The target is a HicB family antitoxin from a type II toxin-antitoxin system of Actinomycetota. Its binding site spans strands bearing exposed tyrosine and leucine side chains, a helical face mixing alanines with charged residues, and nearby loops.

Target sequence: MKDYLVIYEQAEDGGWGAHSPDVEGVYALGRTREEVEARMVEALSAHLDHLRERGEPVPEPHTEAGRVAA

Starting nanobody (VHH): QLQLQESGPGLVKPSETLSLTCTVSGGSDPGFLQHWGWIRQPPGKGLEWIGHIDFLGHADYNPSLENRVTISVDTSKNQFSLKLSSVTAADTAVYYCARVDLYGGSRDLFDYRGQGTLVTVSS

A model of the two together, with the target as the first chain:
């Protein structure tokens, strides 16, 4: 099983969005952080399965995140 | 080229259900990995978000409408739909279907939308 970095962003209305820098075109929306996390897991799995079913290349994870104190 | 087209009755009686379909064409896989939404504009007023749905069937609705609204997706037909129950004259509006765009951190509900269809609620 490969791990993909997921970025979570909170909108001004308090809702959440999620995407992965390594997997183009996959995103999830939700009203809470927990909801968007669950939806993103499903969306990533469905997209990767779709690529495999079509015989298309599956992107490899290659991004890491960090934090720098300012 | 992505295209969205609304269809459905333009006249609905009070207390009945407004039902619209959006047909998506022009992409190689237009229903996959996309979020679709409905917005409306009552006469002389601004745009009002109704709700959106993802390709897996997860929907989020405007809280003011959520007890009366259902959005569905049928990926086999490249269509998604709106049902709004128990309509009144206040539901008269131009209804648009749209693609929701999240790329770049924006939660804009429409980066592509149809031409719109007027639905009048009248006895």
């Amino acid at each position: 099983m490969k791990d993909y970095l997921v970025i979570y962003e909170q909108a001004e209305d308090g809702g959440w969005g999620a995407h992965s820098p390594d997997v183009e075109g996959v995103y999830a929306l939700g009203r809470t952080r927990e909801e968007v996390e669950a939806r993103m897991v499903e969306a990533l799995s469905a997209h990767l399965d779709h690529l495999r079913e079509r015989g298309e290349p599956v992107p490899e994870p290659h991004t890491e995140a960090g934090r720098v104190a300012a | 080229q992505l295209q969205l087209q609304e269809s459905g009755p333009g006249l609905v009686k009070p207390s009945e259900t407004l039902s619209l379909t959006c047909t998506v064409s022009g992409g190689s896989d237009p229903g996959f990995l996309q979020h679709w939404g409905w917005i409306r504009q009552p006469p002389g007023k601004g745009l009002e978000w109704i709700g959106h749905i993802d390709f897996l069937g997860h929907a989020d609705y405007n809280p003011s409408l959520e007890n009366r609204v259902t959005i569905s997706v049928d990926t086999s037909k490249n269509q998604f739909s709106l049902k709004l129950s128990s309509v009144t004259a206040a539901d008269t509006a131009v209804y648009y279907c749209a693609r929701v765009d999240l790329y770049g951190g924006s939660r804009d509900l429409f980066d592509y939308r149809g031409q719109g269809t007027l639905v009048t609620v009248s006895s």

All structures and outcomes here are computed predictions, untested by experiment. Numbering runs sequentially along each chain, without an antibody scheme. Mutations are always in the nanobody, and each variant is built on and compared with the working design, the best so far.

## Variant 1

Problem: Ala59 grazes target Arg39, the Tyr61 backbone hydrogen-bonds to target Arg31, and Leu102 rests on target Gly17, Tyr27 and Leu29. What do p.Ala59Gly and p.Tyr61Arg in CDR2 and p.Leu102Ile in CDR3 do?

Solution: They are predicted to weaken binding. No reliable pose emerges, so the cause stays open.

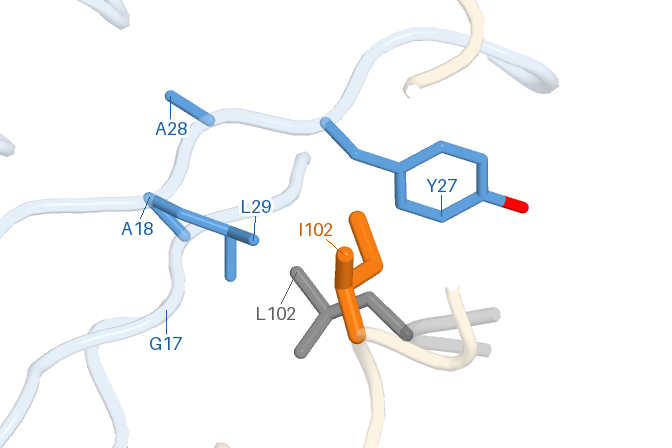
The p.Leu102Ile site, with the old side chain gray, the new one orange, and target residues including Gly17, Tyr27 and Leu29 blue. These views use one predicted model apiece and draw its polar contacts as dashes; some don't hold up in repeat predictions, and the text doesn't count them.

## Variant 2

Problem: In CDR2, Phe55 covers target Ala43 and Ala46 and Leu56 meets target Glu42, while CDR3's Arg107 pairs with target Asp13. What follows from p.Phe55Tyr, p.Leu56Tyr and p.Arg107Lys?

Solution: The modelled interface deteriorates sharply, and the binder cannot be placed reliably. A hydroxyl may suit the alanine patch poorly, but no mutation is isolated.

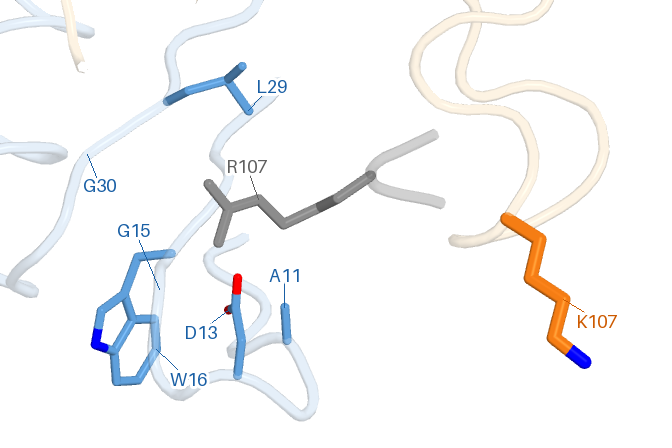
Mutation p.Arg107Lys, overlaid on the earlier pose near target Ala11, Asp13 and Gly15.

## Variant 3

Problem: CDR1's Leu33 lies against target Gly25, Val26 and His47; CDR2's His58 touches target Arg39 and hydrogen-bonds to target Glu42. How do p.Leu33Ser and p.His58Leu fare?

Solution: Predicted binding weakens greatly. The pose is uncertain, though leucine's side chain cannot replace the histidine's hydrogen bond.

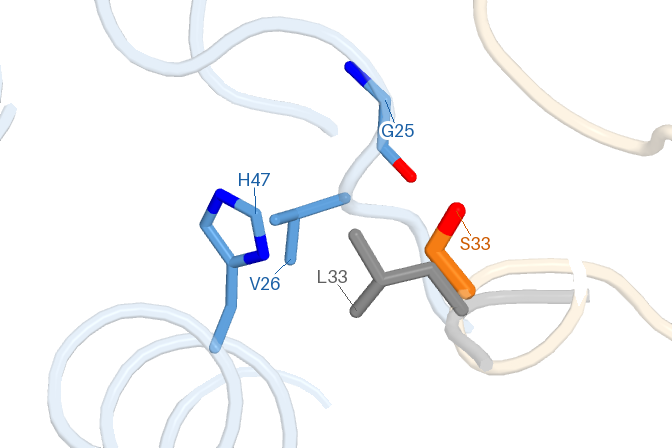
Mutation p.Leu33Ser, overlaid on the earlier pose beside target Gly25, Val26 and His47.

## Variant 4

Problem: CDR1's His35 hydrogen-bonds to target Tyr27 and, like Leu102, contacts target Tyr27 and Leu29; CDR3's Ser106 has no lasting partner. What comes of p.His35Asn, p.Leu102Glu and p.Ser106Arg?

Solution: The modelled interface improves greatly, making this the working design. Asn35 hydrogen-bonds to the target Tyr27 backbone, Glu102 lies against that tyrosine, and Arg106 reaches target Ala11. A short amide plausibly suits exposed strand backbone, but the credit belongs to the set.

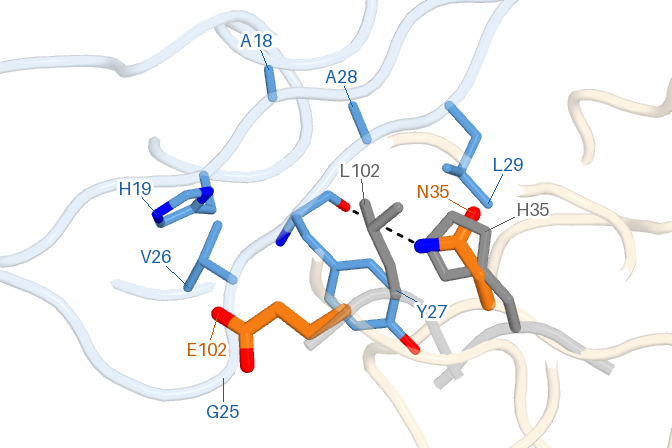
Mutations p.His35Asn and p.Leu102Glu around target Tyr27 and Leu29.

## Variant 5

Problem: Leu33 now touches target His50, Asn35 bonds to target Tyr27, and CDR3's Gly105 skims the target strands. What happens with p.Leu33Gly, p.Asn35Gln and p.Gly105Phe?

Solution: The combination is predicted to weaken binding substantially. Phe105 settles on target Ala11, Trp16, Gly17 and Leu29, but Gln35 lacks the bond to the target backbone, and binder Asp29 loses its salt bridge to target Arg54. Added packing apparently fails to compensate.

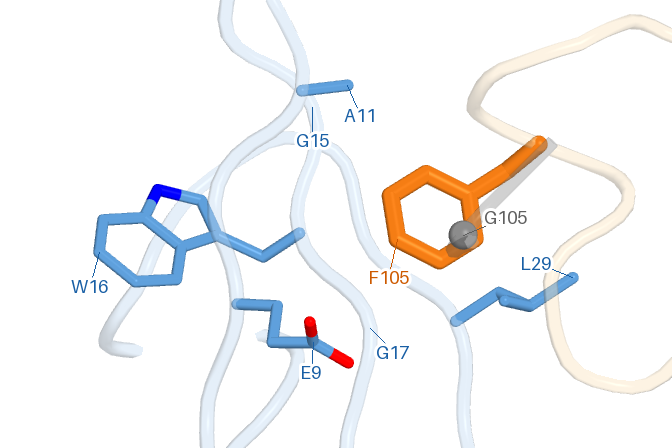
Mutation p.Gly105Phe near target Ala11, Trp16, Gly17 and Leu29, with the old binder overlaid on the new pose.

## Variant 6

Problem: In CDR1, Asp29 pairs with target Arg54 near the like-charged target Glu56, and Pro30 meets target Gly25 and His47; Phe55 covers the target's helical alanines. What do p.Asp29Ser, p.Pro30Leu and p.Phe55His bring?

Solution: The modelled interface deteriorates severely, leaving no dependable pose. Removing a salt bridge and setting a polar ring on a nonpolar patch may both contribute.

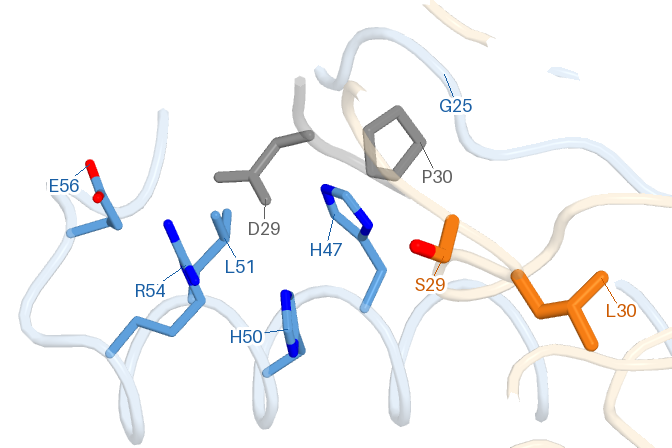
Mutations p.Asp29Ser and p.Pro30Leu, overlaid on the earlier pose near target His47, His50 and Arg54.

## Variant 7

Problem: Leu33 contacts target His50, while Asn35 and Glu102 engage target Tyr27. What if p.Leu33Ile accompanies the reversions p.Asn35His and p.Glu102Leu?

Solution: Binding is predicted to weaken greatly, and the contacts cannot be read with confidence. Keeping Arg106 seems insufficient here to preserve the earlier gain.

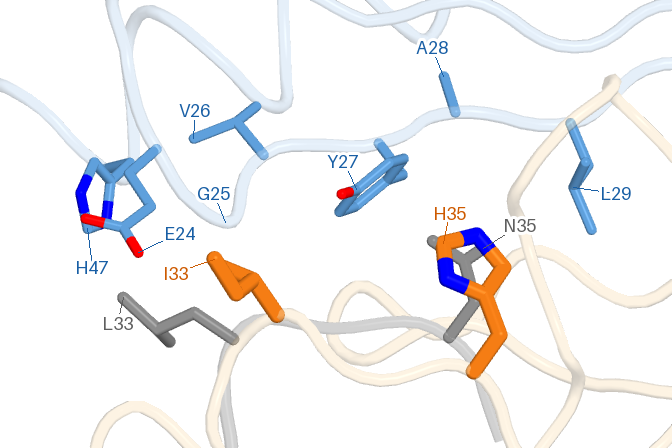
Mutations p.Asn35His and p.Leu33Ile beside target Tyr27, Leu29 and His47.

## Variant 8

Problem: Asn35 bonds to target Tyr27, CDR3's Tyr103 leans on target His19, and Gly105 brushes the target strands. How do p.Asn35Gln, p.Tyr103Arg and p.Gly105Phe perform?

Solution: The modelled interface deteriorates markedly. Gln35 bonds to the target Tyr27 backbone but loses the bond from its own backbone, Arg103 finds no stable partner, and Phe105 meets target Glu9. The longer amide may fit less well, and the lost ring contact may also matter.

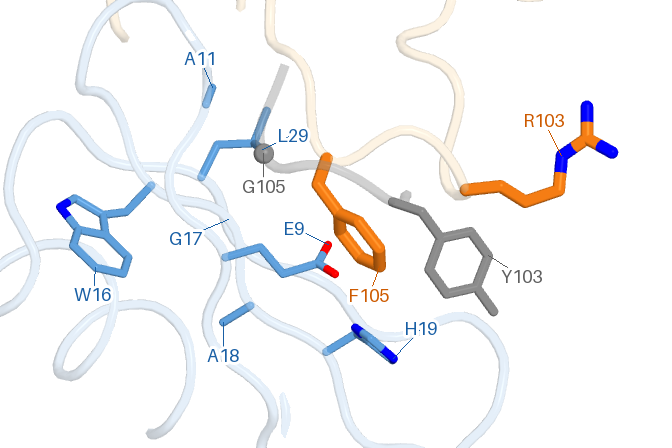
Mutations p.Gly105Phe and p.Tyr103Arg near target Glu9 and His19.

## Variant 9

Problem: Leu56 contacts target Glu42, CDR3's Asp101 grazes target Tyr27, and Arg107 engages target Asp13 and Leu29. What results from p.Leu56Asn, p.Asp101Phe and p.Arg107Phe?

Solution: A large weakening of binding is predicted, with no trustworthy placement. One possible cost is that phenylalanine cannot form the salt bridge to target Asp13.

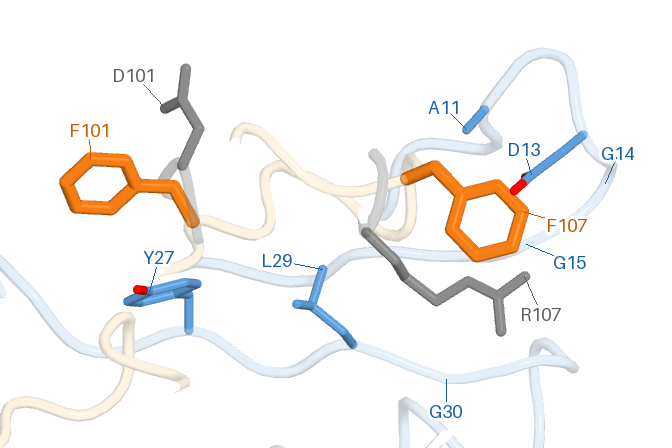
Mutations p.Arg107Phe and p.Asp101Phe, overlaid on the earlier pose near target Asp13, Tyr27 and Leu29.

## Variant 10

Problem: Asp29 pairs with target Arg54, and Phe55 sits over target Ala43 and Ala46. What is the effect of p.Asp29Thr and p.Phe55Met?

Solution: The modelled interface deteriorates steeply and the pose is unresolved. As in variant 6, the charge and the phenyl ring go together, so either loss could be responsible.

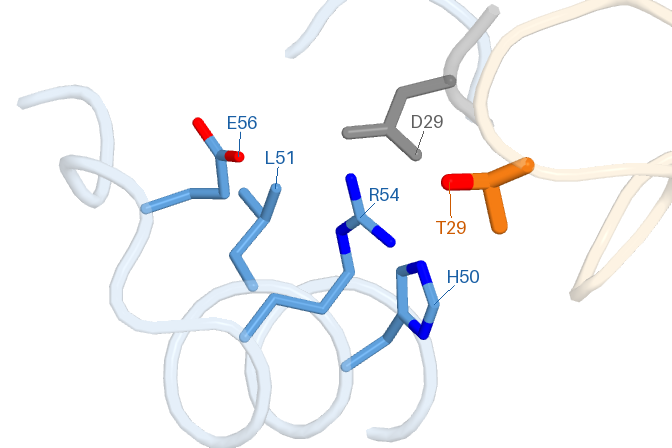
Mutation p.Asp29Thr, overlaid on the earlier pose beside target His50, Arg54 and Glu56.

## Variant 11

Problem: In CDR1, Leu33 touches target His50 and Gln34 touches target Tyr27. What happens when p.Leu33Gly and p.Gln34Gly remove both side chains?

Solution: The pair is predicted to strengthen binding and joins the working design. The glycines only skim the target, but binder Phe32, Phe55 and Leu56 gain contacts with target His50, Val26 and Ala46, respectively. A slimmer, more flexible loop may let its neighbours settle closer, although Gly33 in different company does not rescue variant 5.

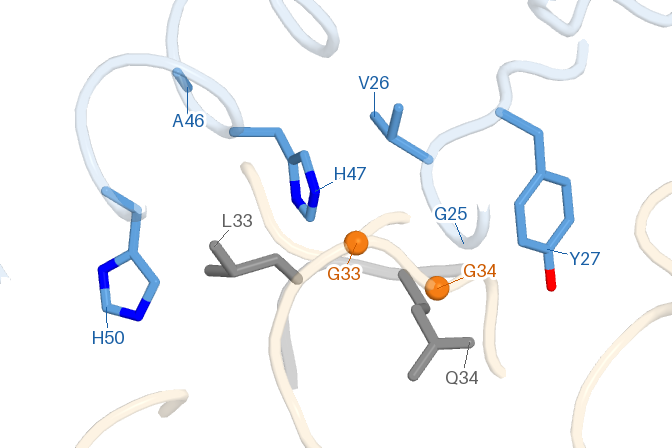
Mutations p.Leu33Gly and p.Gln34Gly near target Gly25, Tyr27 and His50.

## Variant 12

Problem: In CDR1, Ser28 hydrogen-bonds to target Arg54, Pro30 now lacks a regular partner, and Phe32 rests on target His50. How do p.Ser28Asp, p.Pro30Ala and p.Phe32Gln fare?

Solution: The modelled interface deteriorates greatly. Gln32 still meets target His50, but Asp28 makes no lasting contact and binder Asp29 loses its hold on that histidine. Proline's rigidity may help position this loop.

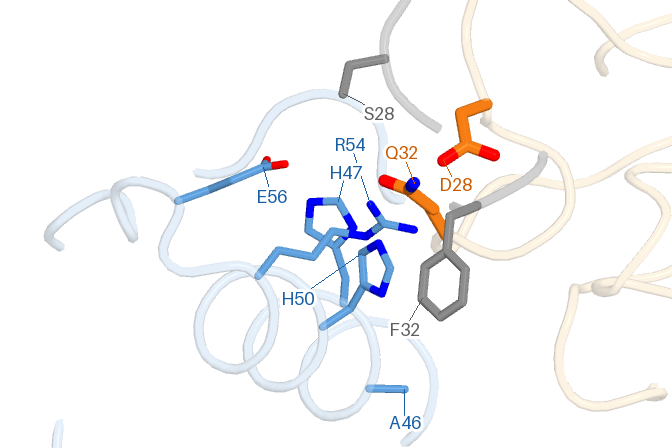
Mutations p.Phe32Gln and p.Ser28Asp with target His50 and Arg54.

## Variant 13

Problem: Ser28 and Phe32 again start against target Arg54 and His50, while Gly31 has no consistent contact. What about p.Ser28Asp, p.Gly31Ile and p.Phe32Gln?

Solution: The modelled interface improves, and this becomes the working design. Asp28 forms a salt bridge with target Arg54, Gln32 lies against target His50, and Ile31 has no steady partner. The difference from variant 12 lies in keeping Pro30, adding Ile31 or both, suggesting that loop shape decides whether the new charge is useful.

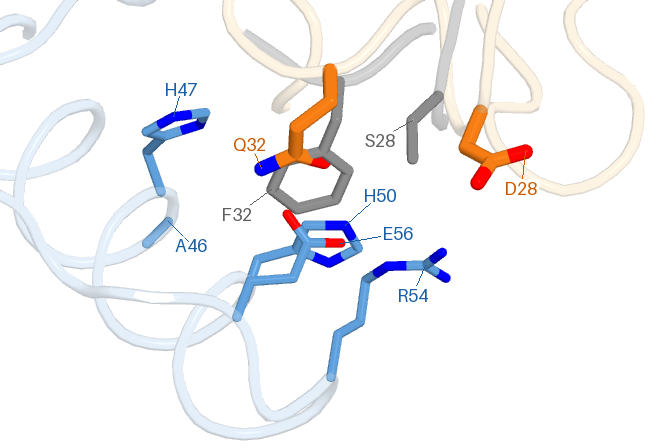
Mutations p.Phe32Gln and p.Ser28Asp with target His50 and Arg54.

## Variant 14

Problem: Tyr103 rests on target His19, and the Gly104 backbone hydrogen-bonds to target Glu9. What do p.Tyr103Trp and p.Gly104Gln do in CDR3?

Solution: They are predicted to weaken binding sharply. Trp103 keeps the histidine contact, but Gln104 loses the backbone bond, and binder Glu102 loses a bond to target Gly25. Glycine may permit a turn that glutamine disfavors, though tryptophan's bulk could contribute.

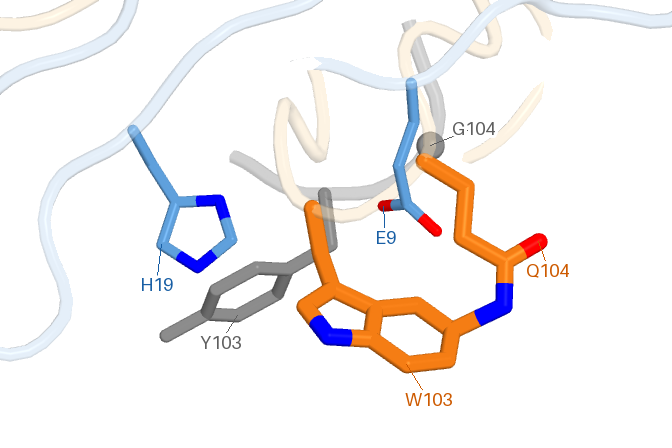
Mutations p.Tyr103Trp and p.Gly104Gln beside target Glu9 and His19.

## Variant 15

Problem: Gln32 touches target His50, and Asn35 bonds to target Tyr27. What follows the reversions p.Gln32Phe and p.Asn35His?

Solution: The modelled interface deteriorates heavily. Both rings touch more of the target, yet binder positions 33 and 35 lose their hydrogen bonds to target Tyr27, and Asp29 loses its links to target His50 and Arg54. Bulk seems to displace more useful polar contacts.

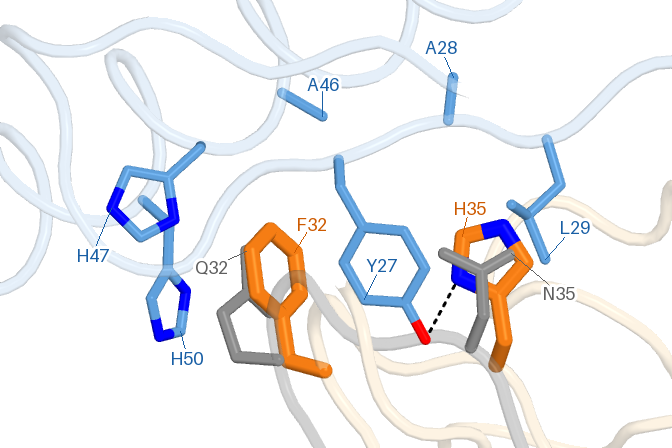
Mutations p.Asn35His and p.Gln32Phe near target Tyr27, Leu29, His47 and His50.

## Variant 16

Problem: Asn35 holds target Tyr27, while Gly105 and Arg106 make only glancing contact around target Ala11. How do p.Asn35His, p.Gly105Phe and p.Arg106Ser perform?

Solution: Predicted binding weakens greatly. His35 retains the hydrogen bonds here, and Ser106 still grazes target Ala11. Phe105 presses on target Glu9 and Ala11, while binder Gly104 loses its bond to target Glu9 and Asp60 its salt bridge to target Arg31. Crowding in CDR3 is a possible cause.

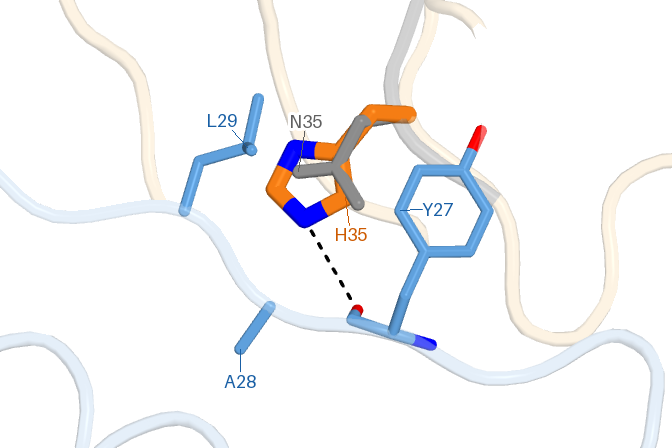
Mutation p.Asn35His beside target Tyr27, Ala28 and Leu29.

## Variant 17

Problem: The backbones of Gly33 and CDR3's Val100 bond to target Tyr27, Val100 also touches target Leu29, and Tyr103 meets target His19. What comes of p.Gly33Ser, p.Val100Phe and p.Tyr103Trp?

Solution: The modelled interface deteriorates drastically, with no convincing pose. Each mutation adds bulk, perhaps more than this close approach allows.

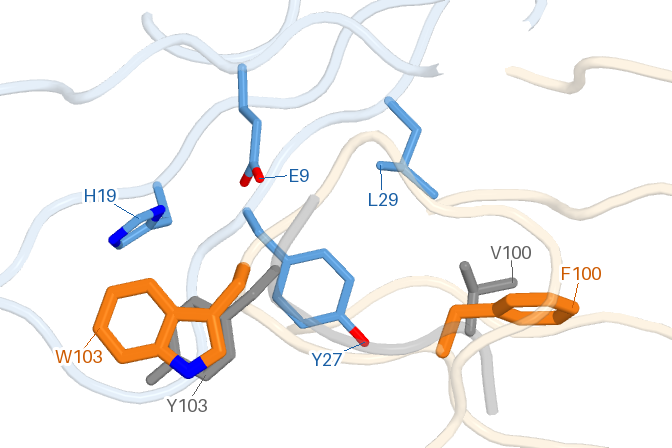
Mutations p.Tyr103Trp and p.Val100Phe near target His19, Tyr27 and Leu29.

## Variant 18

Problem: Asn35 and Glu102 hydrogen-bond to the backbones of target Tyr27 and Gly25, respectively. What do p.Asn35His and p.Glu102Leu do by themselves?

Solution: This pair is predicted to weaken binding greatly. Both new residues contact target Tyr27 and Leu29, but both side-chain bonds to the target backbone disappear. This supports the value of the polar pair without separating its members.

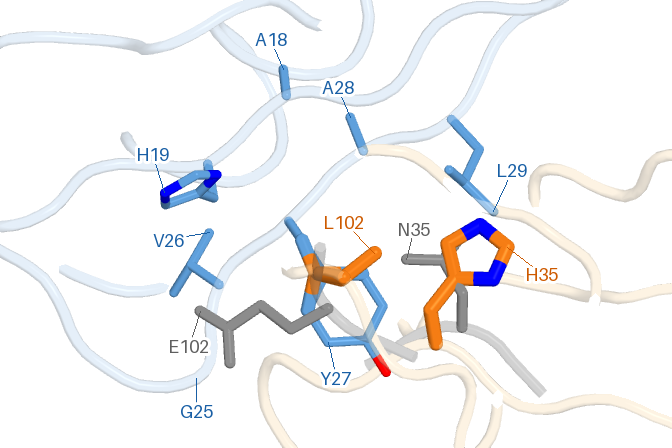
Mutations p.Asn35His and p.Glu102Leu around target Gly25, Tyr27 and Leu29.

## What the target wants

The best design is variant 13, whose modelled interface is confident and greatly improved over the start. It carries p.Ser28Asp, p.Gly31Ile, p.Phe32Gln, p.Leu33Gly, p.Gln34Gly, p.His35Asn, p.Leu102Glu and p.Ser106Arg.

Final sequence: QLQLQESGPGLVKPSETLSLTCTVSGGDDPIQGGNWGWIRQPPGKGLEWIGHIDFLGHADYNPSLENRVTISVDTSKNQFSLKLSSVTAADTAVYYCARVDEYGGRRDLFDYRGQGTLVTVSS

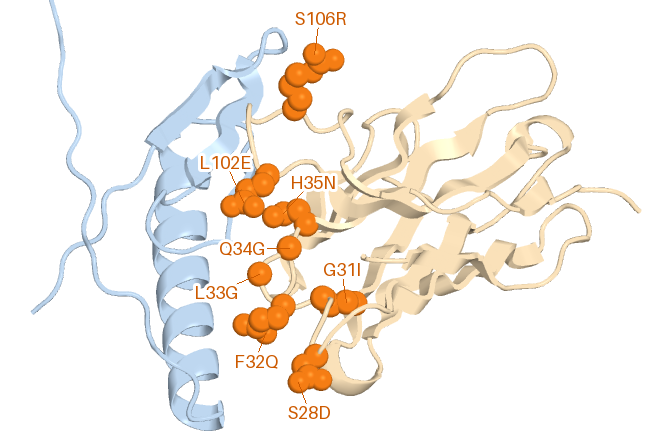
The final complex, with the target pale blue, the binder pale orange and side chains that differ from the start as orange spheres.

The predictions favor a close, hydrogen-bonded fit along target Gly25 to Leu29, using binder glycines at 33 and 34, a short amide at 35, valine at 100 and glutamate at 102. On the helical face, they favor binder aspartates at 28 and 29 facing target Arg54, with Pro30 retained, nonpolar Phe55 and Leu56 over the alanine patch, and His58 and Asp60 meeting target Glu42 and Arg39. In CDR3, they favor Tyr103 against target His19, glycines at 104 and 105, and Arg107 opposite target Asp13.

They disfavor combinations that put histidine or glutamine at binder position 35, add bulk at 100 or 103 to 105, or replace Asp29, Phe55 or Arg107. Because every variant changes several residues, these preferences are firmer for groups than for single positions.